# A nanobody against the Grb14 PH domain

The target is the PH domain of bovine growth factor receptor-bound protein 14 (Grb14).

Target sequence: YPEIHGFLHAKEQGKKSWKKIYFLLRRSGLYFSTKGTSKEPRHLQFFSEFGNSDIYVSLAGKKKHGAPTNYGFCFKPNKAGGPRDLKMLCAEEEQSRTCWVTAIRLLKY

Starting nanobody, numbered sequentially along the chain: EVQLVESGGGVVQPGGSLRLSCAASGFTLSRNNMYWYRQAAGIERELIASIIPGGLISYVDSVKGRFTISRDNSENTMYLQMNSLRAEDTGLYYCAKPKYDPGSFDYADSDGDYVWGQGTLVTVSS

Predicted complex (target, then binder):
Amino acid sequence: YPEIHGFLHAKEQGKKSWKKIYFLLRRSGLYFSTKGTSKEPRHLQFFSEFGNSDIYVSLAGKKKHGAPTNYGFCFKPNKAGGPRDLKMLCAEEEQSRTCWVTAIRLLKY
Amino acid sequence: EVQLVESGGGVVQPGGSLRLSCAASGFTLSRNNMYWYRQAAGIERELIASIIPGGLISYVDSVKGRFTISRDNSENTMYLQMNSLRAEDTGLYYCAKPKYDPGSFDYADSDGDYVWGQGTLVTVSS
Repeated sequence: YPEIHGFLHAKEQGKKSWKKIYFLLRRSGLYFSTKGTSKEPRHLQFFSEFGNSDIYVSLAGKKKHGAPTNYGFCFKPNKAGGPRDLKMLCAEEEQSRTCWVTAIRLLKY
Repeated sequence: EVQLVESGGGVVQPGGSLRLSCAASGFTLSRNNMYWYRQAAGIERELIASIIPGGLISYVDSVKGRFTISRDNSENTMYLQMNSLRAEDTGLYYCAKPKYDPGSFDYADSDGDYVWGQGTLVTVSS
């Protein structure tokens, strides 16, 4: 499967702000770097797994969520007891979003 | 309260084995980045092994093939199995985690903004 990495904008939980962070797609989940573009495991933090989350394309994110772009997608936890915290991301371009979402769905299913 | 307590250190001969434990309380270990560090006398702490959610594991080259990091989620405990020990492995061994929760973007630089245990001493000598 494709190995994808690159910058995405991620919505900070409990805030209106978005942060541009380097993300890395692995078979075990989606991770982000806490230090620039470092791929060293000590600098990676777990963002989401694929088995217990659903992936949705998000439109109009600039107006609805204050996103830097309208090329959004999100992870929704599908645990029993209902959904809680959506994890919102957006790419700089539609093609980039398509690549991320396609690759994530291939790893999930 | 978040706490990490290391145990399992001791004196062992070269070529011997030890298994270190890091008991965690106040948080779920399997949902956090977890690290093993060591510190020899007169040297800065060195990251030697990591395990992060999703099971991604990494080692520094000097311990690859000799040390194995693992965790037991039911016991909320992380382990470091150390085999083929050498004199240069002598030092104080710490477990650590970042202070910030997984998925939070309020992370700190990788060094210095962790929750640390007290350490457990490993001495490899004839």

Every structure and binding outcome here is computed rather than measured.

## CDR3 and CDR2 around target residues 41 to 45

The first change, Tyr100Ile in the binder's CDR3, pushes predicted binding sharply upward. The starting nanobody cannot be placed reliably on the target, whereas this design settles with Ile100 just grazing target Gln45. So light a contact suggests that the benefit lies in removing an ill-fitting aromatic ring. This becomes the working design.

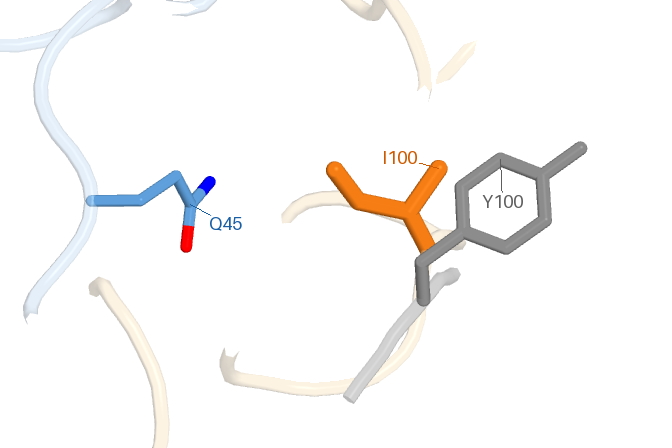
Tyr100Ile beside target Gln45, with the old side chain in gray, the new one in orange and the target in blue. In every panel, a dashed line is a polar contact in that particular model; the text follows the consensus of the predictions, so the two can differ.

If Ser50Met is applied to CDR2, binding is predicted to fall steeply. Ser50 lightly brushes target Pro41, and with methionine there the binder has no dependable placement. The longer side chain may need room that the site lacks. Serine stays.

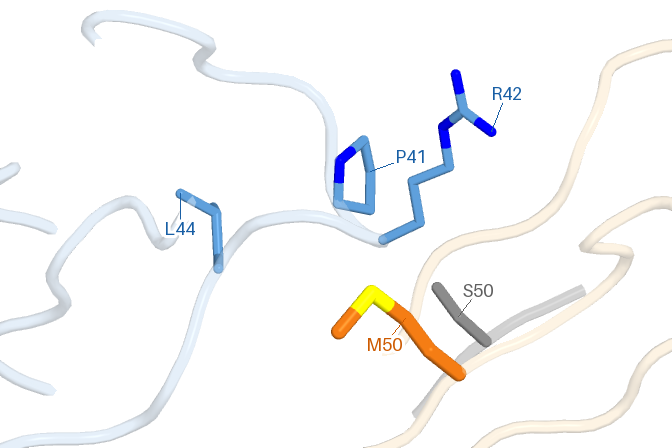
Ser50Met with target Pro41, Arg42 and Leu44.

Next comes Ile52Leu, also in CDR2, and modelled binding is enhanced by it. Both isomers rest against target Tyr31 and Leu44, so the differences lie elsewhere. Binder Tyr107 gains packing against target Arg42 and His43 and a hydrogen bond to the Arg42 backbone, while the backbone of binder Pro53 loses its bond to target Tyr31. Moving the side chain's branch point may let the binder seat differently. Leu52 is carried forward.

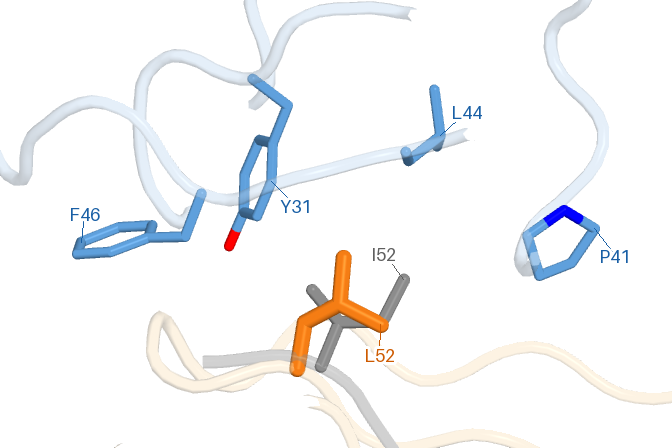
Ile52Leu among target Tyr31, Pro41, Leu44 and Phe46.

## The middle of CDR3

With Tyr107Thr present, the binder's hold is expected to loosen greatly. The tyrosine lies across target Thr34, Arg42 and His43 and bonds to the Arg42 backbone, while the shorter threonine only skims target Lys19 and Thr34. Binder Gly103 also loses its backbone hydrogen bond to target Gln45, and binder Asp109 its salt bridge to target Lys35, suggesting that the wider loop shifts. The working design is unchanged.

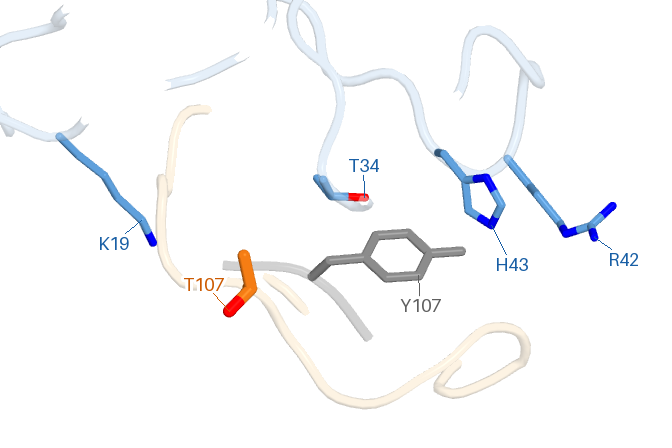
Tyr107Thr with target Lys19, Thr34, Arg42 and His43.

Relative to the working design, Pro102His with Phe105Val is predicted to bind far worse. Pro102 makes only glancing contact with target Gln45, but Phe105 nestles among target Ala10, Glu12, Lys19, Ile21, Phe32 and Phe47. With both replaced, no convincing complex emerges. Valine probably cannot cover the same surface as the ring, though losing the proline's stiffness could matter too. Neither change is kept.

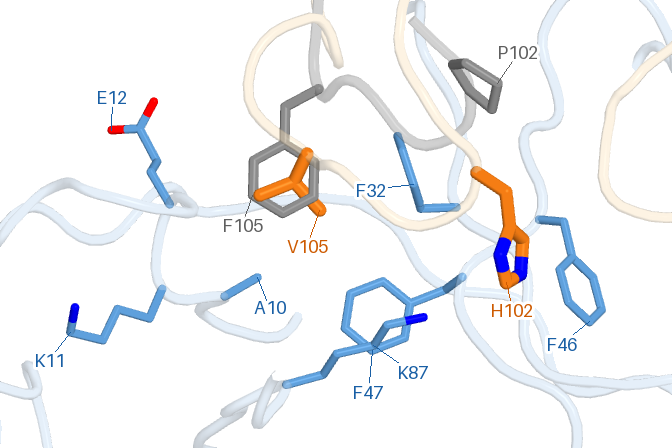
Phe105Val and Pro102His, with target residues including Ala10, Glu12, Phe32 and Phe47.

## CDR2 beside target Tyr31 and Pro41

For the Gly54Leu design, the computed verdict is a severely impaired binder. Gly54 sits at the fringe of target Ser28, Tyr31 and Phe46, and leucine leaves the binder's position uncertain. Nearby aromatic rings might seem to invite a hydrophobic side chain, but this turn may depend on glycine's small size or unusual backbone angles. Glycine remains.

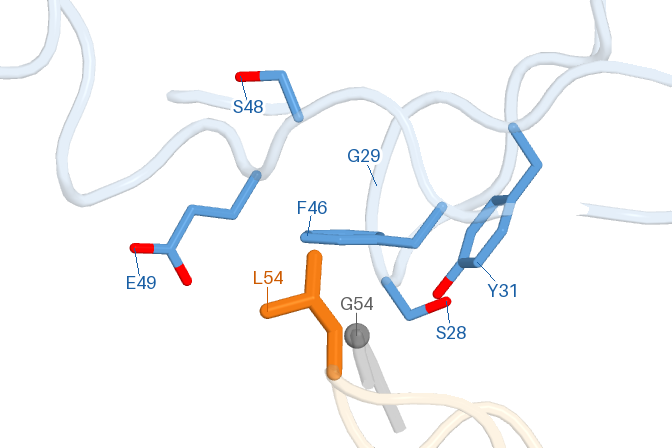
Gly54Leu laid onto the earlier design's pose, near target Ser28, Tyr31 and Phe46.

Ser50Tyr drives predicted binding far downward. Serine's faint contact with target Pro41 again gives way to a complex that cannot be modelled with confidence. Since flexible methionine and aromatic tyrosine fare alike, bulk is the likely problem, and Ser50 is retained.

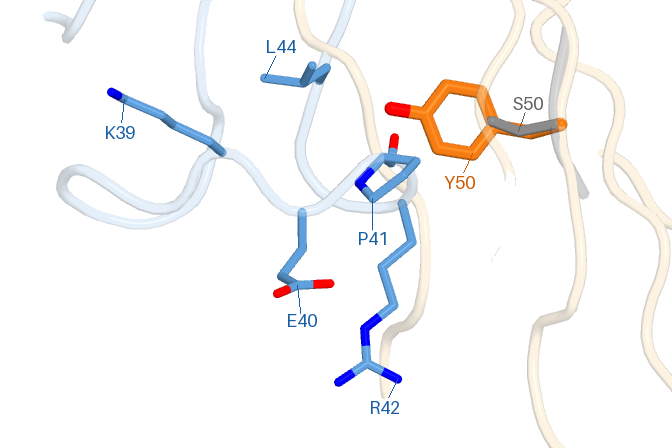
Ser50Tyr laid onto the earlier design's pose, near target Glu40, Pro41, Arg42 and Leu44.

## The surface from target Thr34 to His43

If Ser58Glu in CDR2 and Tyr107Thr in CDR3 are applied together, binding is expected to go down. Glu58 leans on target Pro41 as serine does. Thr107 gives up the tyrosine's contacts with target Arg42 and His43 and scarcely reaches target Thr34. The links from binder Gly103 to target Gln45 and from binder Asp109 to target Lys35 again disappear. These losses mirror those of Tyr107Thr alone, so the glutamate is unlikely to cause them. The pair is set aside.

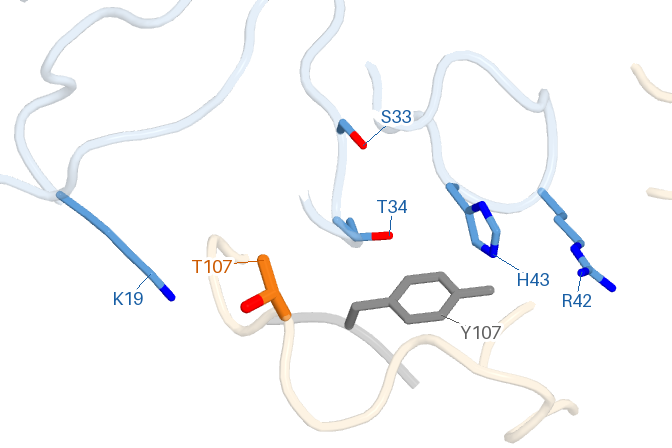
Tyr107Thr with target Lys19, Ser33, Thr34, Arg42 and His43.

Here Tyr107Thr is paired with Gly112Asp, further along CDR3, and predicted binding is enhanced. In place of the tyrosine's contacts, Thr107 hydrogen-bonds to the backbone of target Thr34 and lies against target Lys35. The bonds made by binder Gly103 and Asp109 survive. Binder Leu47, in the framework, now meets target Pro41, although binder Phe105 leaves target Ile21.

Neither glycine nor aspartate at 112 keeps a lasting contact with the target, yet Asp112 is all that separates this design from Tyr107Thr alone. It may act indirectly, restricting the loop to a shape in which threonine is useful. Both changes enter the working design.

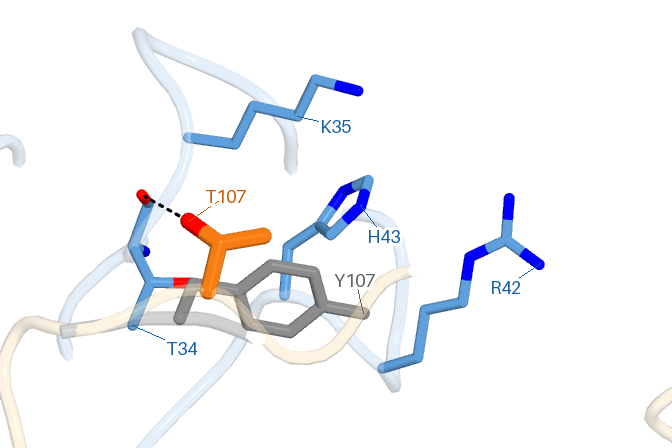
Tyr107Thr with target Thr34, Lys35, Arg42 and His43.

Once Asp109Thr is present, the modelled hold on the target loosens. Asp109 forms a salt bridge with target Lys35 and a hydrogen bond with target His43, whereas neutral threonine finds no stable partner. Binder Thr107 also shifts its packing from target Lys35 to Thr34. A carboxylate appears to suit this basic patch, and Asp109 stays.

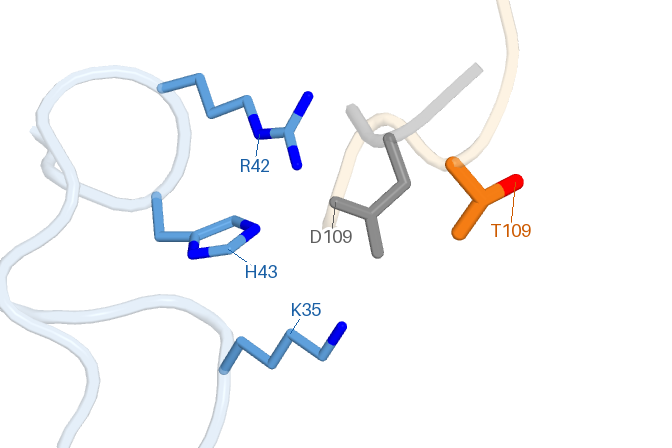
Asp109Thr with target Lys35, Arg42 and His43.

## The loops over target Arg42, Gln45 and Phe46

Compared with the working design, Ile100Pro with Ser104Thr is predicted to bind much more weakly. Ile100 grazes target Gln45, and Ser104 lies just within reach of target Phe32, Thr34 and Gln45. After the changes, the binder has no reliable placement. Such faint contacts explain little, but either proline's ring or threonine's branching could distort CDR3. Both changes are dropped.

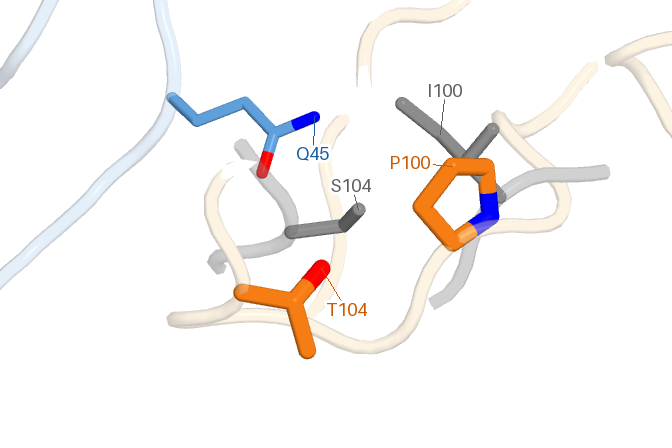
Ser104Thr and Ile100Pro near target Gln45.

The Tyr35Leu design alters CDR1, and the prediction is a greatly impaired binder. Tyr35 rests against target Arg42, a residue that pairs well with aromatic rings, while leucine makes no persistent contact. Binder Leu56 also parts from target Arg26. New packing of binder Leu52 against target Gln45 and binder Phe105 against target Ile21 apparently does not compensate. Tyr35 is kept.

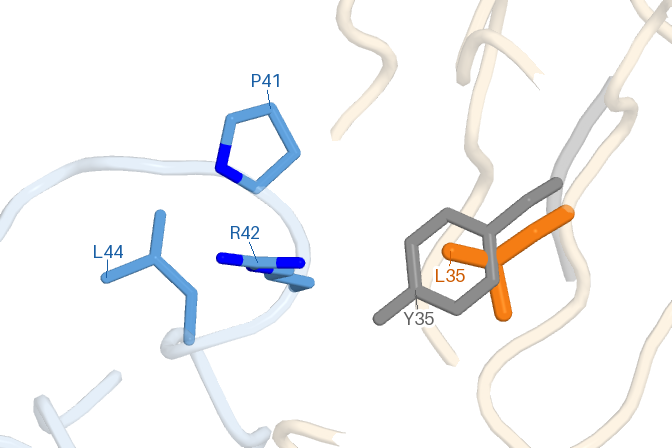
Tyr35Leu with target Pro41, Arg42 and Leu44.

Gly54Arg pushes computed binding steeply downward. Arginine reaches further than glycine and packs against target Phe46 and Glu49, but binder Leu56 loses its backbone hydrogen bond to target Tyr31. Together with the leucine result, this suggests that the shape of the CDR2 turn matters more than added contact. The working design keeps glycine.

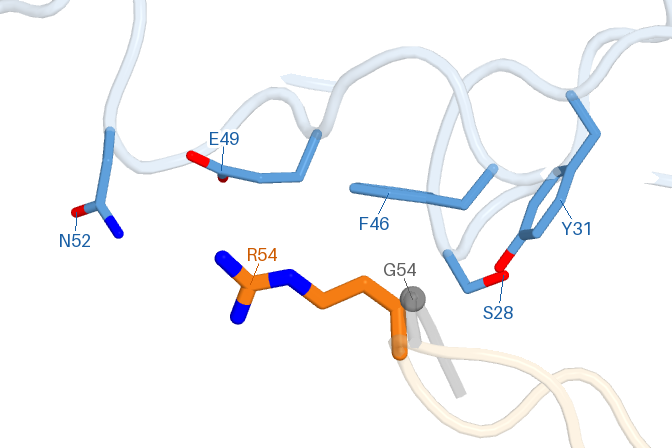
Gly54Arg with target Ser28, Tyr31, Phe46, Glu49 and Asn52.

If Pro53Met is applied next door, binding is expected to stay about level. Both side chains offer a nonpolar surface to target Phe46, which may be all this position needs. A new backbone hydrogen bond from binder Gly54 to target Tyr31 brings no clear advantage, and Pro53 remains.

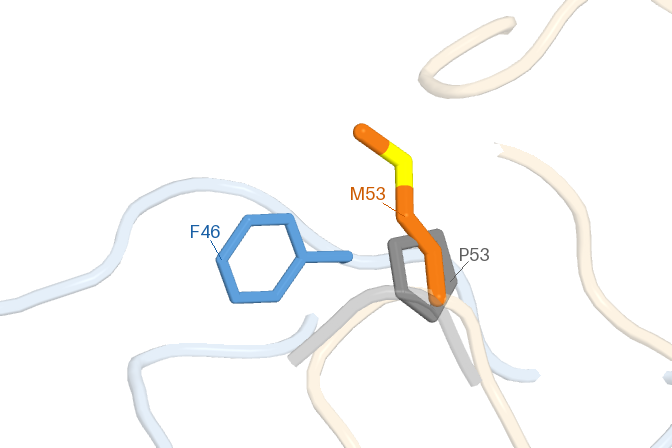
Pro53Met beside target Phe46.

Gly103Val and Asp106Tyr are examined together in CDR3, and modelled binding is greatly diminished. Val103 lacks the backbone hydrogen bond that glycine makes to target Gln45. Tyr106 only brushes target Thr34, as aspartate does, along with Gln45. Binder Phe105 trades target Lys19 for Ile21 and Phe47, binder Thr107 leaves target Lys35, and binder Asp109 loses its bond to target His43. The loop seems to rearrange, though neither change can be singled out. Neither is adopted.

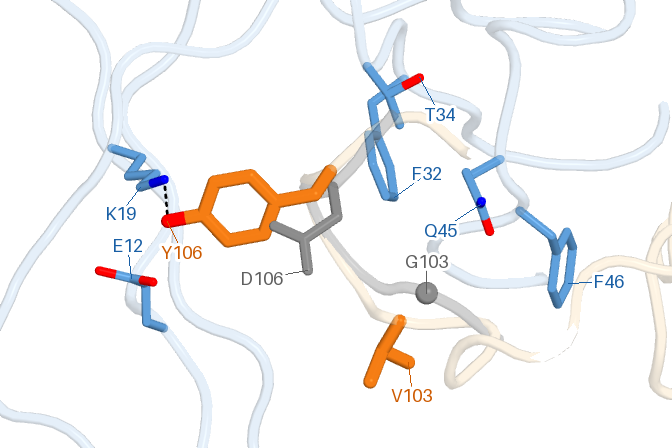
Gly103Val and Asp106Tyr, with target residues including Lys19, Phe32, Thr34 and Gln45.

With Ile100Leu in place, the binder's predicted grip is about the same. Leucine gives up the faint contact with target Gln45, and binder Leu47 gains packing against target Arg42. This fits the idea that position 100 needs a side chain of suitable size more than any particular contact. Ile100 stays.

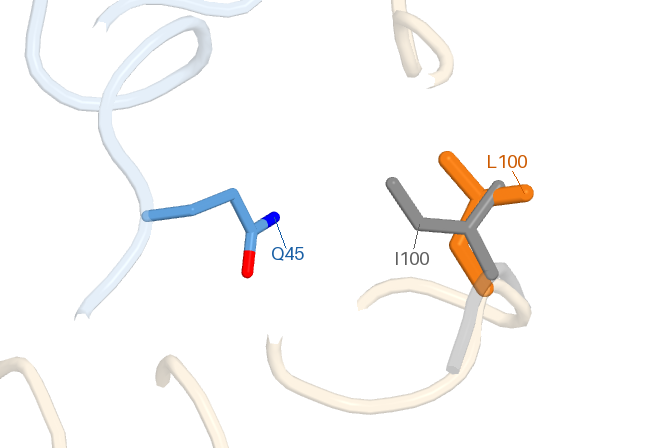
Ile100Leu near target Gln45.

Relative to the working design, Tyr35Glu with Pro53Met is expected to bind far worse. Despite its complementary charge, Glu35 hardly meets target Arg42, against which the tyrosine packs. Met53 covers target Phe46 as proline does, and binder Gly54 again bonds to target Tyr31. Binder Tyr114 gains packing and a hydrogen bond with target Arg42, while binder Leu47 loses target Pro41. Because Pro53Met alone is roughly neutral, loss of the ring at 35 is the likely cause. The pair is not kept.

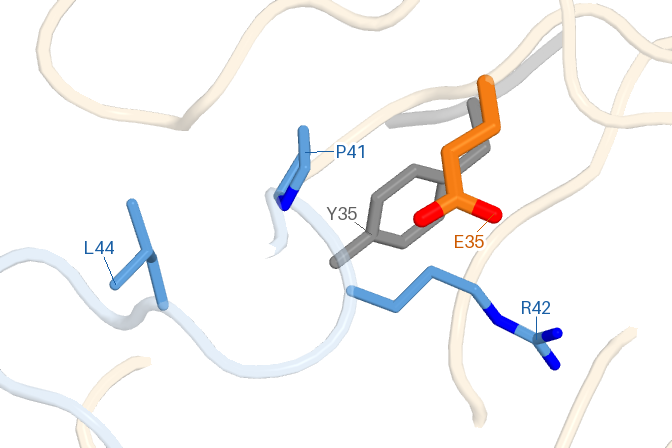
Tyr35Glu with target Pro41, Arg42 and Leu44.

For the design carrying Pro102Leu and Asp106Arg, the computed verdict is a much weaker binder. Leu102 loses proline's slight contact with target Gln45, and Arg106 adds only a glancing touch there to the one aspartate makes with target Thr34. Binder Phe105 regains target Ile21, but hydrogen bonds vanish from binder Leu56, Gly103 and Asp109 to target Tyr31, Gln45 and His43, respectively. A looser backbone, the reversed charge or both could be responsible. The working design stands.

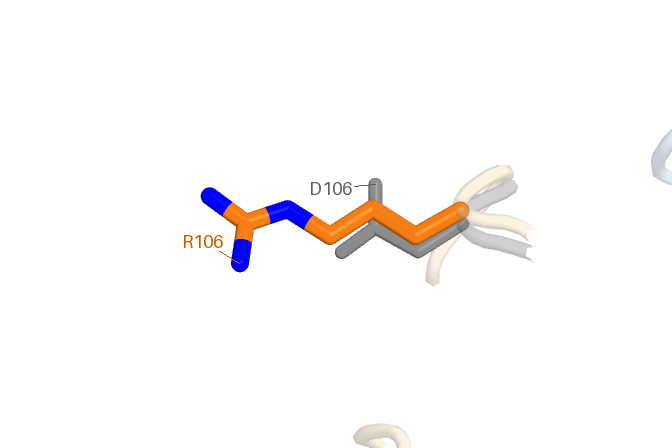
Asp106Arg, with no target residue close enough to be drawn.

## The whole interface

The best design carries Ile52Leu, Tyr100Ile, Tyr107Thr and Gly112Asp. It is predicted to bind far better than the start, through a confidently modelled interface.

Final sequence: EVQLVESGGGVVQPGGSLRLSCAASGFTLSRNNMYWYRQAAGIERELIASILPGGLISYVDSVKGRFTISRDNSENTMYLQMNSLRAEDTGLYYCAKPKIDPGSFDTADSDDDYVWGQGTLVTVSS

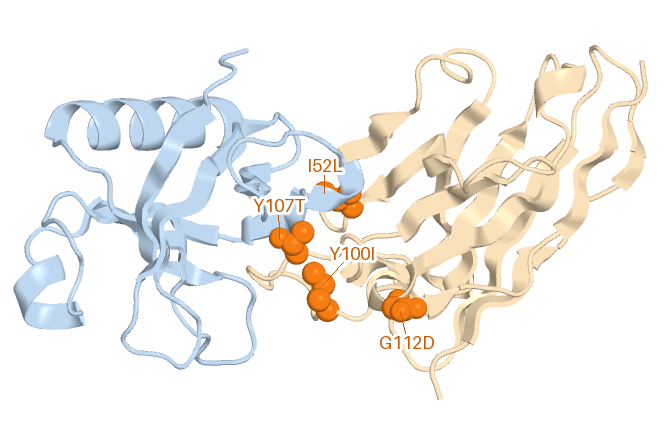
The final complex, with the target in pale blue, the binder in pale orange and the side chains that differ from the start as orange spheres.

The predictions favor a binder that covers target Tyr31, Leu44 and Phe46 with nonpolar CDR2 side chains: leucine at 52 and 56, and proline or methionine at 53. They favor tyrosine at 35 against target Arg42 and aspartate at 109 beside target Lys35 and His43. Binder Phe105 spans target Glu12, Lys19 and Phe32, though it is never changed alone. Binder Leu47 and Ser58 meet target Pro41, while hydrogen bonds join binder Asn33 to the target Leu44 backbone and the binder Gly103 backbone to target Gln45.

Within CDR3, the predictions prefer isoleucine or leucine at 100, and favor threonine over tyrosine at 107 only in the company of Asp112. They disfavor bulk at 50 and 54, loss of the ring at 35 or the charge at 109, and the paired changes tried between 100 and 106. Several of these sensitive positions hardly reach the target, so their likely role is to leave room and hold the loops in shape.